Nanobody mutations at the interface with a muconolactone Delta-isomerase family protein

Target, a muconolactone Delta-isomerase family protein from Actinomycetes: MEFLVRLETQLPATMSPAERNALLERESAQGRELRRDGVIKAIWRLPGRLANVGIWTVDGAEALHSALASLPAWPWMTVTVTTLAAHPLMSDETQQSSPGARPPAEVPQKSACRILPGQSACCDSR

Starting nanobody, numbered sequentially along the chain: EVQLVESGGGLVQAGGSLRLSCVASGIDISDFILAWYRQPPGNERDWVATIFAGDTYYADSVKGRFTVSRDNAKNTLYLQMNSLEPEDTATYYCWDYDDSIWGQGTLVTVSS

Here is the predicted structure of the unmutated complex.
Amino acid sequence: MEFLVRLETQLPATMSPAERNALLERESAQGRELRRDGVIKAIWRLPGRLANVGIWTVDGAEALHSALASLPAWPWMTVTVTTLAAHPLMSDETQQSSPGARPPAEVPQKSACRILPGQSACCDSR
Amino acid sequence: EVQLVESGGGLVQAGGSLRLSCVASGIDISDFILAWYRQPPGNERDWVATIFAGDTYYADSVKGRFTVSRDNAKNTLYLQMNSLEPEDTATYYCWDYDDSIWGQGTLVTVSS
């Protein structure tokens, strides 16, 4: 499944500069791991802020939560999640569906995720 | 590809000064979180200084002696090192938070 994920991280003002940089280093390294593992398919920096938006590919909401929670800065992140589905404009020229294209077995979609204050620290951009 | 290249290291006597440069290519560094780290011989890599936008932060061991700055026109991060001590002897690296990449390093040796 693909998710549009917006992260913003806001670290506490009481965090010392040394503690802040140690956390950012670990966050940066974990973001690179998620990118290498194909969990983060695409990612864009939001200029002027400790934030990004990306396409995350995982096997559903529980896997997404676990991947987000693996980020060291997760307690200080504000995360917005939107579930994505294939759009017919992307497939109608190259994929002609058979007449019985699978009807959706719908579970109610939730686009919001757990609210935590914070800044994004996941940075594996090109 | 994003690359970081440090230069300006060398041998200097205690009390002397050096300026290190880190030239970035493949990105515009004007609003990045960038940092200097150092690795003393046989030891772990230690944080030195960070710049984000107009804000600068320093490790206690270098505060007041080192200054981090950025020249956006040259796409270059600088570390001005004054009042150098033998304990400042290390390989100095620049680090880019967003790309999670390191330069190859430049060696600074401070003799007593």

All structures and binding effects described here came from computation, not measurement.

1. The first candidate was Ile33Leu/Asp99Gly/Ser100Gly. Ile33 in CDR1 had grazed target Leu50. In CDR3, the Asp99 backbone had hydrogen-bonded to target Arg32, while Ser100 had hydrogen-bonded to target Ser28 and rested against both residues. Predicted binding was greatly improved, and this became the working design. Leu33 lightly touched target Leu24 and Leu50, Gly99 lay loosely by Ser28 and Arg32, and the Gly100 backbone hydrogen-bonded to both. In CDR1, Ile27 gained contact with target Arg45, and the Asp28 and Asp31 backbones bonded to target Arg45 and Gly48, respectively. The glycines may have let CDR3 settle against the target helix, but no mutation could be credited alone.

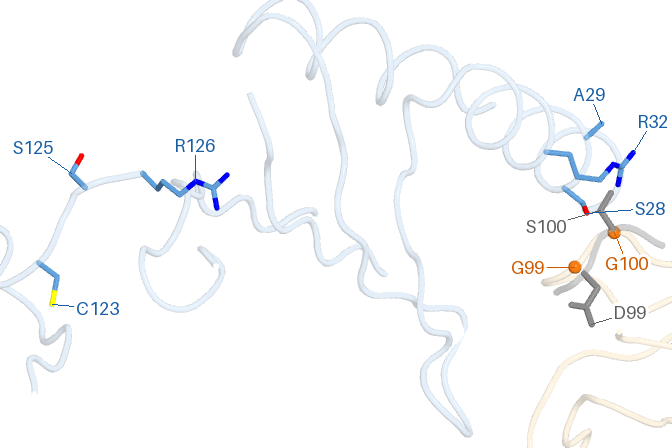
Ser100Gly and Asp99Gly near target Ser28, Ala29 and Arg32, with old side chains in gray, new ones in orange and target residues in blue. Here and below, any dashes link polar atoms that lie close in one sampled model; the text counts only contacts that most of the models share.

2. Ile27Arg replaced a CDR1 side chain that lay against target Arg45. Predicted affinity was much lower, and the mutation was dropped. No reliable binding arrangement emerged, possibly because the new positive charge repelled Arg45.

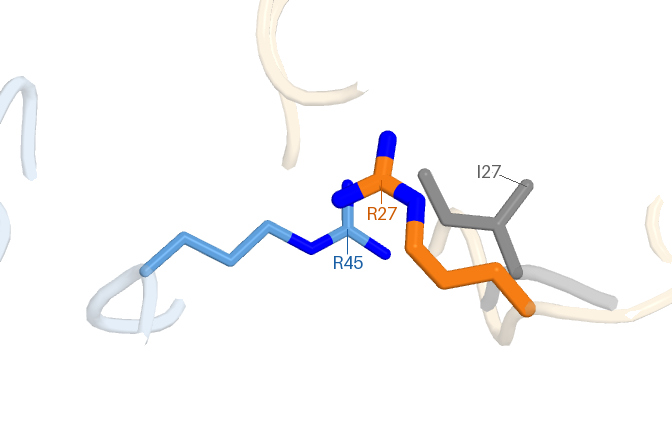
Ile27Arg, overlaid on the earlier pose, with target Arg45.

3. Asp96Glu lengthened an acidic CDR3 residue that formed a salt bridge with target Arg45. The mutation was predicted to improve binding and joined the working design. Glu96 made no consistent target contact, and binder Tyr37 lost a hydrogen bond to target Asn21. These contacts did not explain the gain.

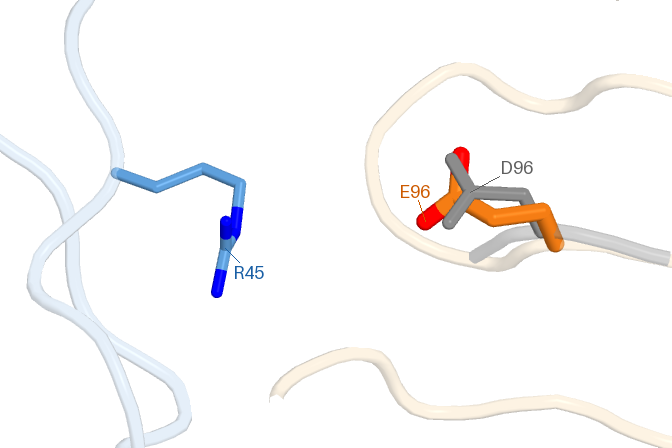
Asp96Glu with target Arg45.

4. Thr50His placed a ring at a CDR2 position where threonine hydrogen-bonded to target Asn21. Predicted binding was sharply reduced, so Thr50 stayed. The complex could not be modelled with confidence. Histidine can form hydrogen bonds, but it was probably too bulky for the space beside Asn21.

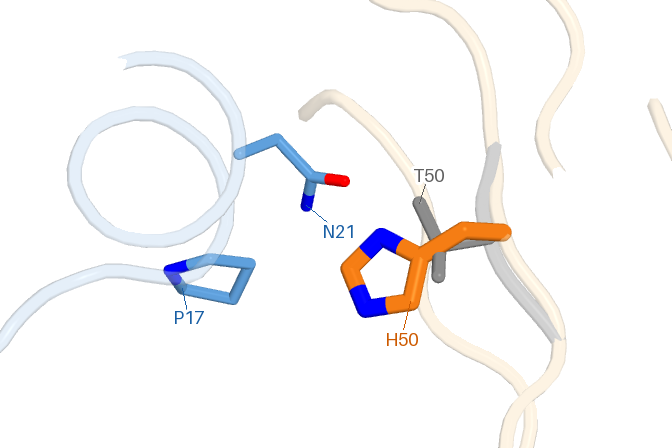
Thr50His, overlaid on the earlier pose, with target Pro17 and Asn21.

5. Thr50Ser kept the hydroxyl group at the same Asn21-binding position and removed a methyl group. Predicted affinity was lower, and threonine was again retained. Ser50 preserved the hydrogen bond, while binder Phe52 and Tyr57 gained contact with target Arg20 and Phe52 left target Arg49. The bond alone thus seemed insufficient, and threonine's branched shape may have helped position its CDR2 neighbors.

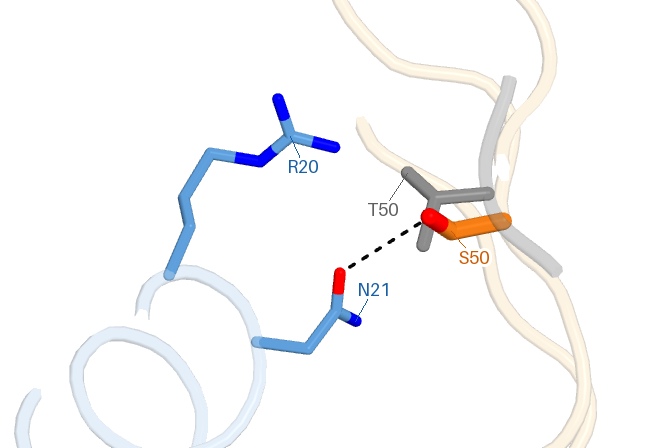
Thr50Ser with target Arg20 and Asn21.

6. Gly100Tyr added an aromatic side chain where the CDR3 backbone hydrogen-bonded to target Ser28. This was predicted to impair binding severely and was not kept. No dependable pose was found. A backbone lying so near the target helix probably left little room for a large ring.

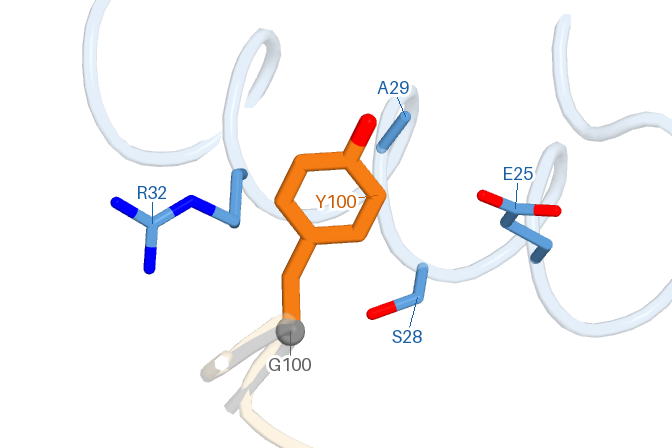
Gly100Tyr, overlaid on the earlier pose, with target Glu25, Ser28, Ala29 and Arg32.

7. Ala35Leu enlarged a CDR1 residue that only brushed target Asn21. Predicted binding was essentially unchanged, and the working design kept alanine. Leu35 also met Asn21 only lightly. Binder Tyr37 gained a hydrogen bond to target Glu25 and Tyr57 reached target Arg20, but the Thr50 bond to Asn21 disappeared, as did the contacts of Trp95 with target Leu24 and Tyr97 with target Glu27. Gains and losses may have cancelled.

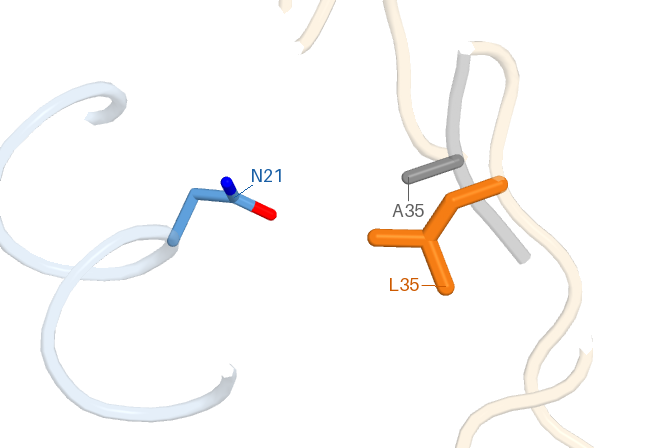
Ala35Leu with target Asn21.

8. Gly99Arg introduced a long, basic side chain at a CDR3 position in slight contact with target Ser28 and Arg32. Predicted affinity fell steeply, and Gly99 remained. Arg99 merely skimmed Arg32. Binder Tyr37 gained hydrogen bonds to target Asn21 and Glu25, but Asp31, Trp95 and Tyr97 lost contact with target Pro47, Leu24 and Leu50, respectively. Repulsion from Arg32 or reduced loop flexibility may have disturbed the fit.

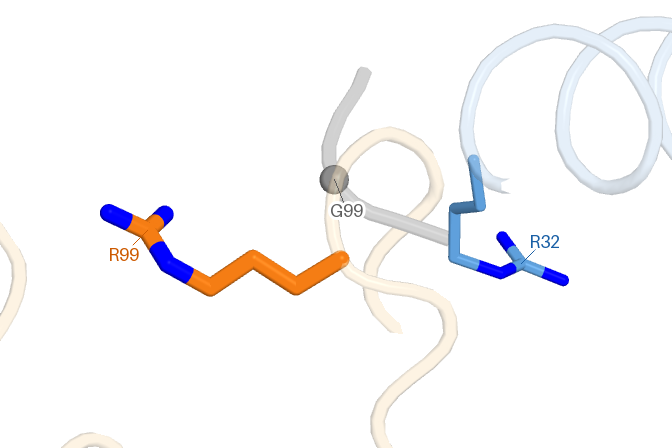
Gly99Arg with target Arg32.

9. Asp31Asn/Tyr97Pro/Gly100Gln altered CDR1 and CDR3 together. Asp31 had touched target Pro47 and bonded through its backbone to Arg45. Tyr97 had covered target Leu24, Glu27, Ser28 and Leu50, and both its backbone and that of Gly100 had bonded to Ser28. The candidate was predicted to bind far more weakly and was set aside. Its placement on the target was uncertain. Losing the broad Tyr97 surface was a plausible cause, although the mutations were not separated.

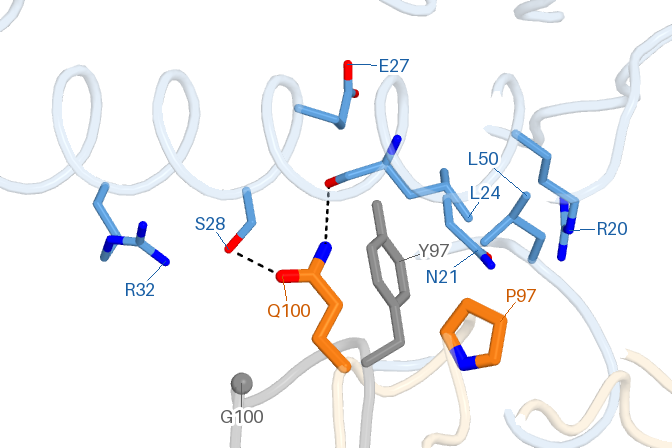
Tyr97Pro and Gly100Gln with target residues including Leu24, Glu27, Ser28, Arg32 and Leu50.

10. Asp98Pro replaced a CDR3 residue that leaned against target Arg45 and formed a salt bridge with it. Predicted binding was strongly reduced, so Asp98 was kept. Pro98 made only a glancing contact with target Ser28. Binder Tyr57 gained target Arg20, but Asp31 left target Pro47, and the hydrogen bonds from Trp47 to target Asn21 and from the Tyr97 backbone to Ser28 were lost. Both the missing charge and proline's constraint on the loop probably contributed.

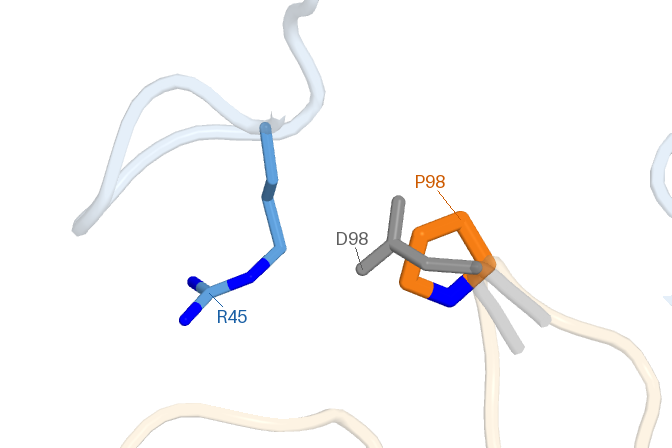
Asp98Pro with target Arg45.

11. Phe32Arg/Thr50Ser/Gly100Arg changed a residue in each CDR. Phe32 had rested on target Arg45, Thr50 had bonded to target Asn21, and the Gly100 backbone had bonded to target Ser28. Much lower affinity was predicted, and the working design stood. No convincing complex was obtained. Thr50Ser had already been unfavorable alone, and the added arginines may have been repelled by target Arg45 and Arg32.

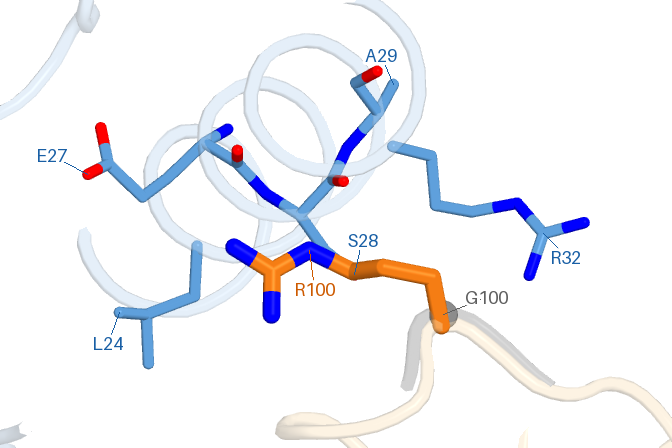
Gly100Arg, overlaid on the earlier pose, with target Leu24, Glu27, Ser28, Ala29 and Arg32.

12. Phe32Ile/Asp98Asn/Gly100Thr replaced the aromatic and acidic partners of target Arg45, along with the glycine bonded to target Ser28. The combination was predicted to impair binding heavily and was discarded. The binding mode was unresolved. Neutral asparagine could not maintain the salt bridge, but the lost ring or crowding at position 100 could also have been responsible.

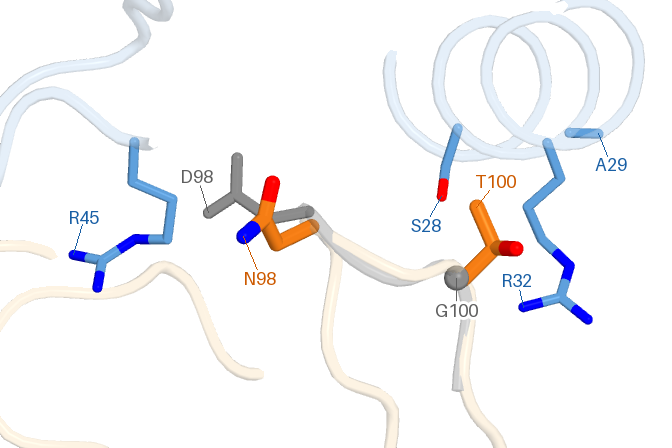
Asp98Asn and Gly100Thr, overlaid on the earlier pose, with target Ser28, Ala29, Arg32 and Arg45.

13. Leu33Gly removed a CDR1 side chain that made marginal contact with target Leu24 and Leu50. Predicted affinity dropped substantially, and leucine was retained. The nanobody had no well-defined position on the target. Such light contacts hardly explained the loss, suggesting that a hydrophobic side chain here supported the binder's own loops.

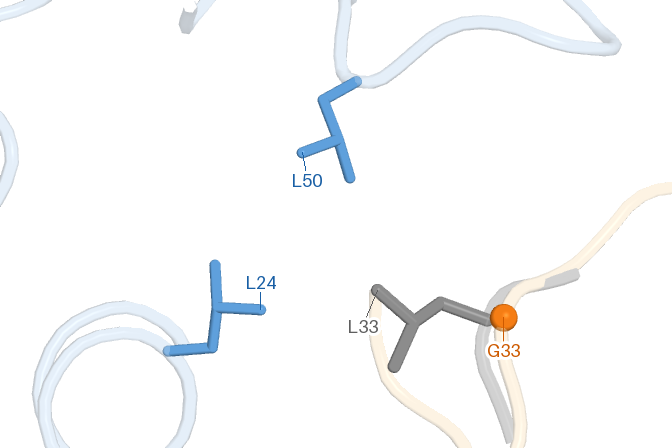
Leu33Gly, overlaid on the earlier pose, with target Leu24 and Leu50.

14. Tyr57Leu/Trp95His/Ile101Lys involved CDR2 and CDR3. Tyr57 had lain against target Pro17 and Trp95 against target Leu24 and Glu25, whereas Ile101 had no regular target contact. Predicted binding was greatly reduced, and none of the mutations was adopted. The nanobody shifted to another pose, with Leu57 against target Ala22, Leu23 and Arg26, His95 hydrogen-bonded to target Thr14, and Lys101 still unengaged. The larger aromatic residues may have anchored the original orientation, though their separate roles were untested.

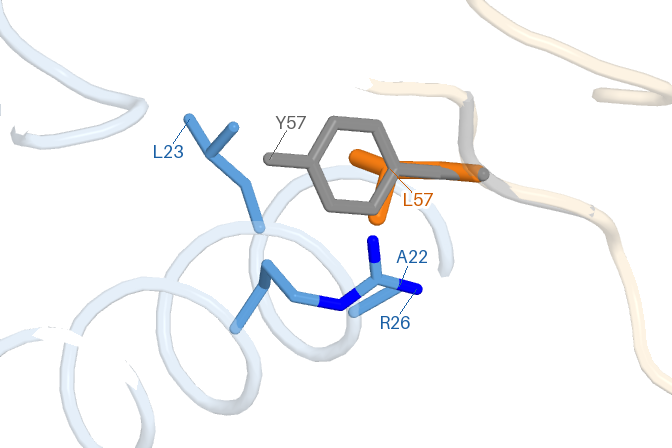
Tyr57Leu, with the earlier binder overlaid on the new pose, beside target Ala22, Leu23 and Arg26.

15. Tyr97Leu/Asp98Glu/Gly100Ser was confined to CDR3. Tyr97 had spanned target Leu24, Glu27, Ser28 and Leu50, Asp98 had paired with target Arg45, and the Tyr97 and Gly100 backbones had bonded to Ser28. Predicted affinity was far lower, leaving the working design as it was. No trustworthy pose resulted. Hydrophobic character at position 97 and negative charge at 98 were both preserved, so exact shape and reach may have mattered, as may the return of serine at 100.

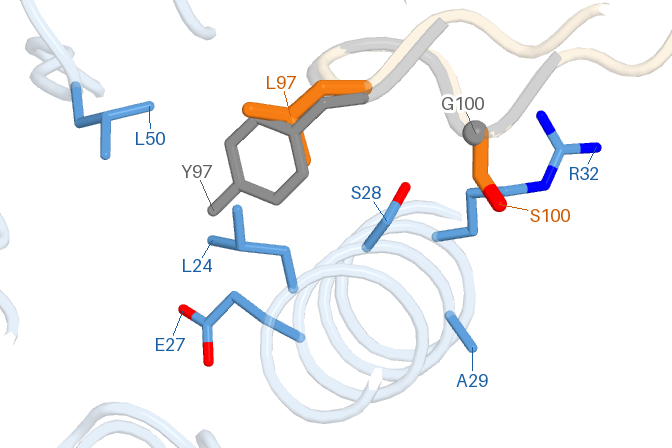
Tyr97Leu and Gly100Ser, overlaid on the earlier pose, with target residues including Leu24, Ser28, Arg32 and Leu50.

16. Phe32His exchanged the CDR1 ring lying against target Arg45 for a smaller, more polar one. Predicted binding was improved, and the mutation was carried forward. His32 maintained the Arg45 contact. Binder Tyr37 gained hydrogen bonds to target Asn21 and Glu25, and Ala53 met target Gly48, while Trp95 left target Leu24 and Gly100 lost its bond to target Ser28. The smaller ring may have allowed a better fit along the neighboring target loop. The Tyr37 bonds were unlikely to be the whole explanation, since they had also appeared with Gly99Arg.

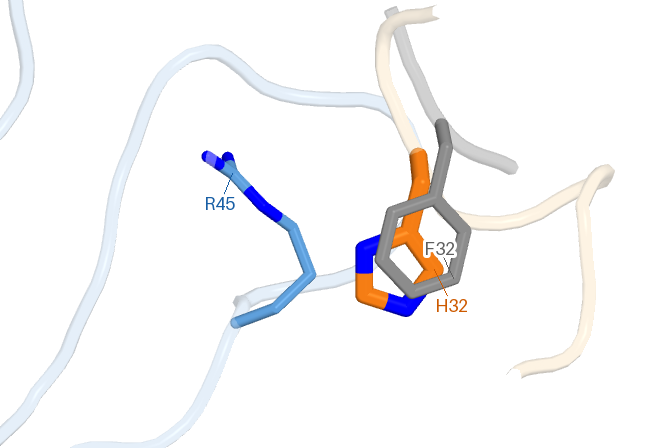
Phe32His with target Arg45.

17. Phe52Gln/Trp95Gln/Tyr97Pro replaced aromatic residues in CDR2 and CDR3. Phe52 had covered target Gly48, Arg49 and Leu50, and Trp95 had touched target Glu25 and Ser28. Tyr97 had contacted target Leu24, Glu27 and Ser28, with a backbone bond to Ser28. These mutations were predicted to impair binding markedly and were not retained. The docking was unreliable, probably because so much contact surface was removed at once.

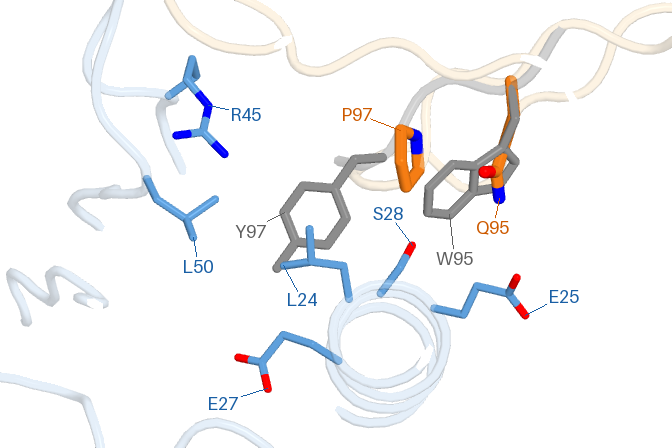
Tyr97Pro and Trp95Gln, overlaid on the earlier pose, with target Leu24, Glu25, Glu27, Ser28, Arg45 and Leu50.

The best design was candidate 16, carrying Phe32His/Ile33Leu/Asp96Glu/Asp99Gly/Ser100Gly. Its interface was modelled with confidence, and its predicted binding was greatly improved over that of the starting nanobody.

Final sequence: EVQLVESGGGLVQAGGSLRLSCVASGIDISDHLLAWYRQPPGNERDWVATIFAGDTYYADSVKGRFTVSRDNAKNTLYLQMNSLEPEDTATYYCWEYDGGIWGQGTLVTVSS

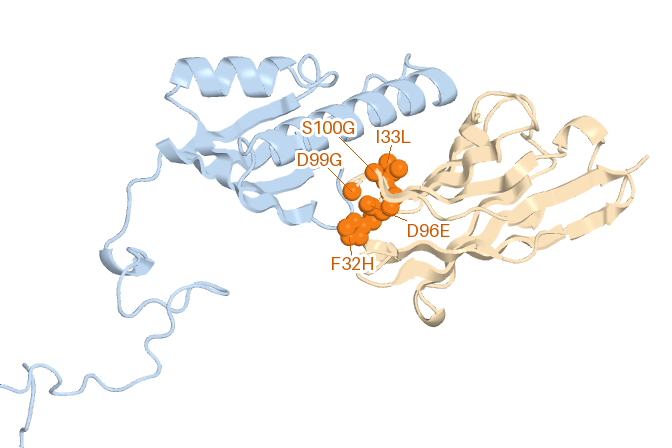
The whole final complex, with the target in pale blue, the binder in pale orange and side chains that differ from the start as orange spheres.

Overall, the predictions favored aromatic cover along the target's helical stretch from Pro17 to Ser28, supplied by framework Tyr37 and Trp47 together with Tyr57, Trp95 and Tyr97, while Phe52 covered the target loop from Gly48 to Leu50. Support for these residues came from their contacts and, for those outside the framework, from combined mutations only. Target Asn21 took hydrogen bonds from Tyr37, Trp47 and Thr50, with threonine preferred to serine or histidine. Target Arg45 was best met by an acidic Asp98 and a compact ring at binder position 32, where histidine surpassed phenylalanine. The predictions also favored a hydrophobic residue at 33, glutamate over aspartate at 96, and glycines at 99 and 100 beside the helix. They disfavored arginine near target Arg32 or Arg45, bulky side chains at binder positions 50 and 100, proline at 98, and combinations that stripped away the aromatic contacts.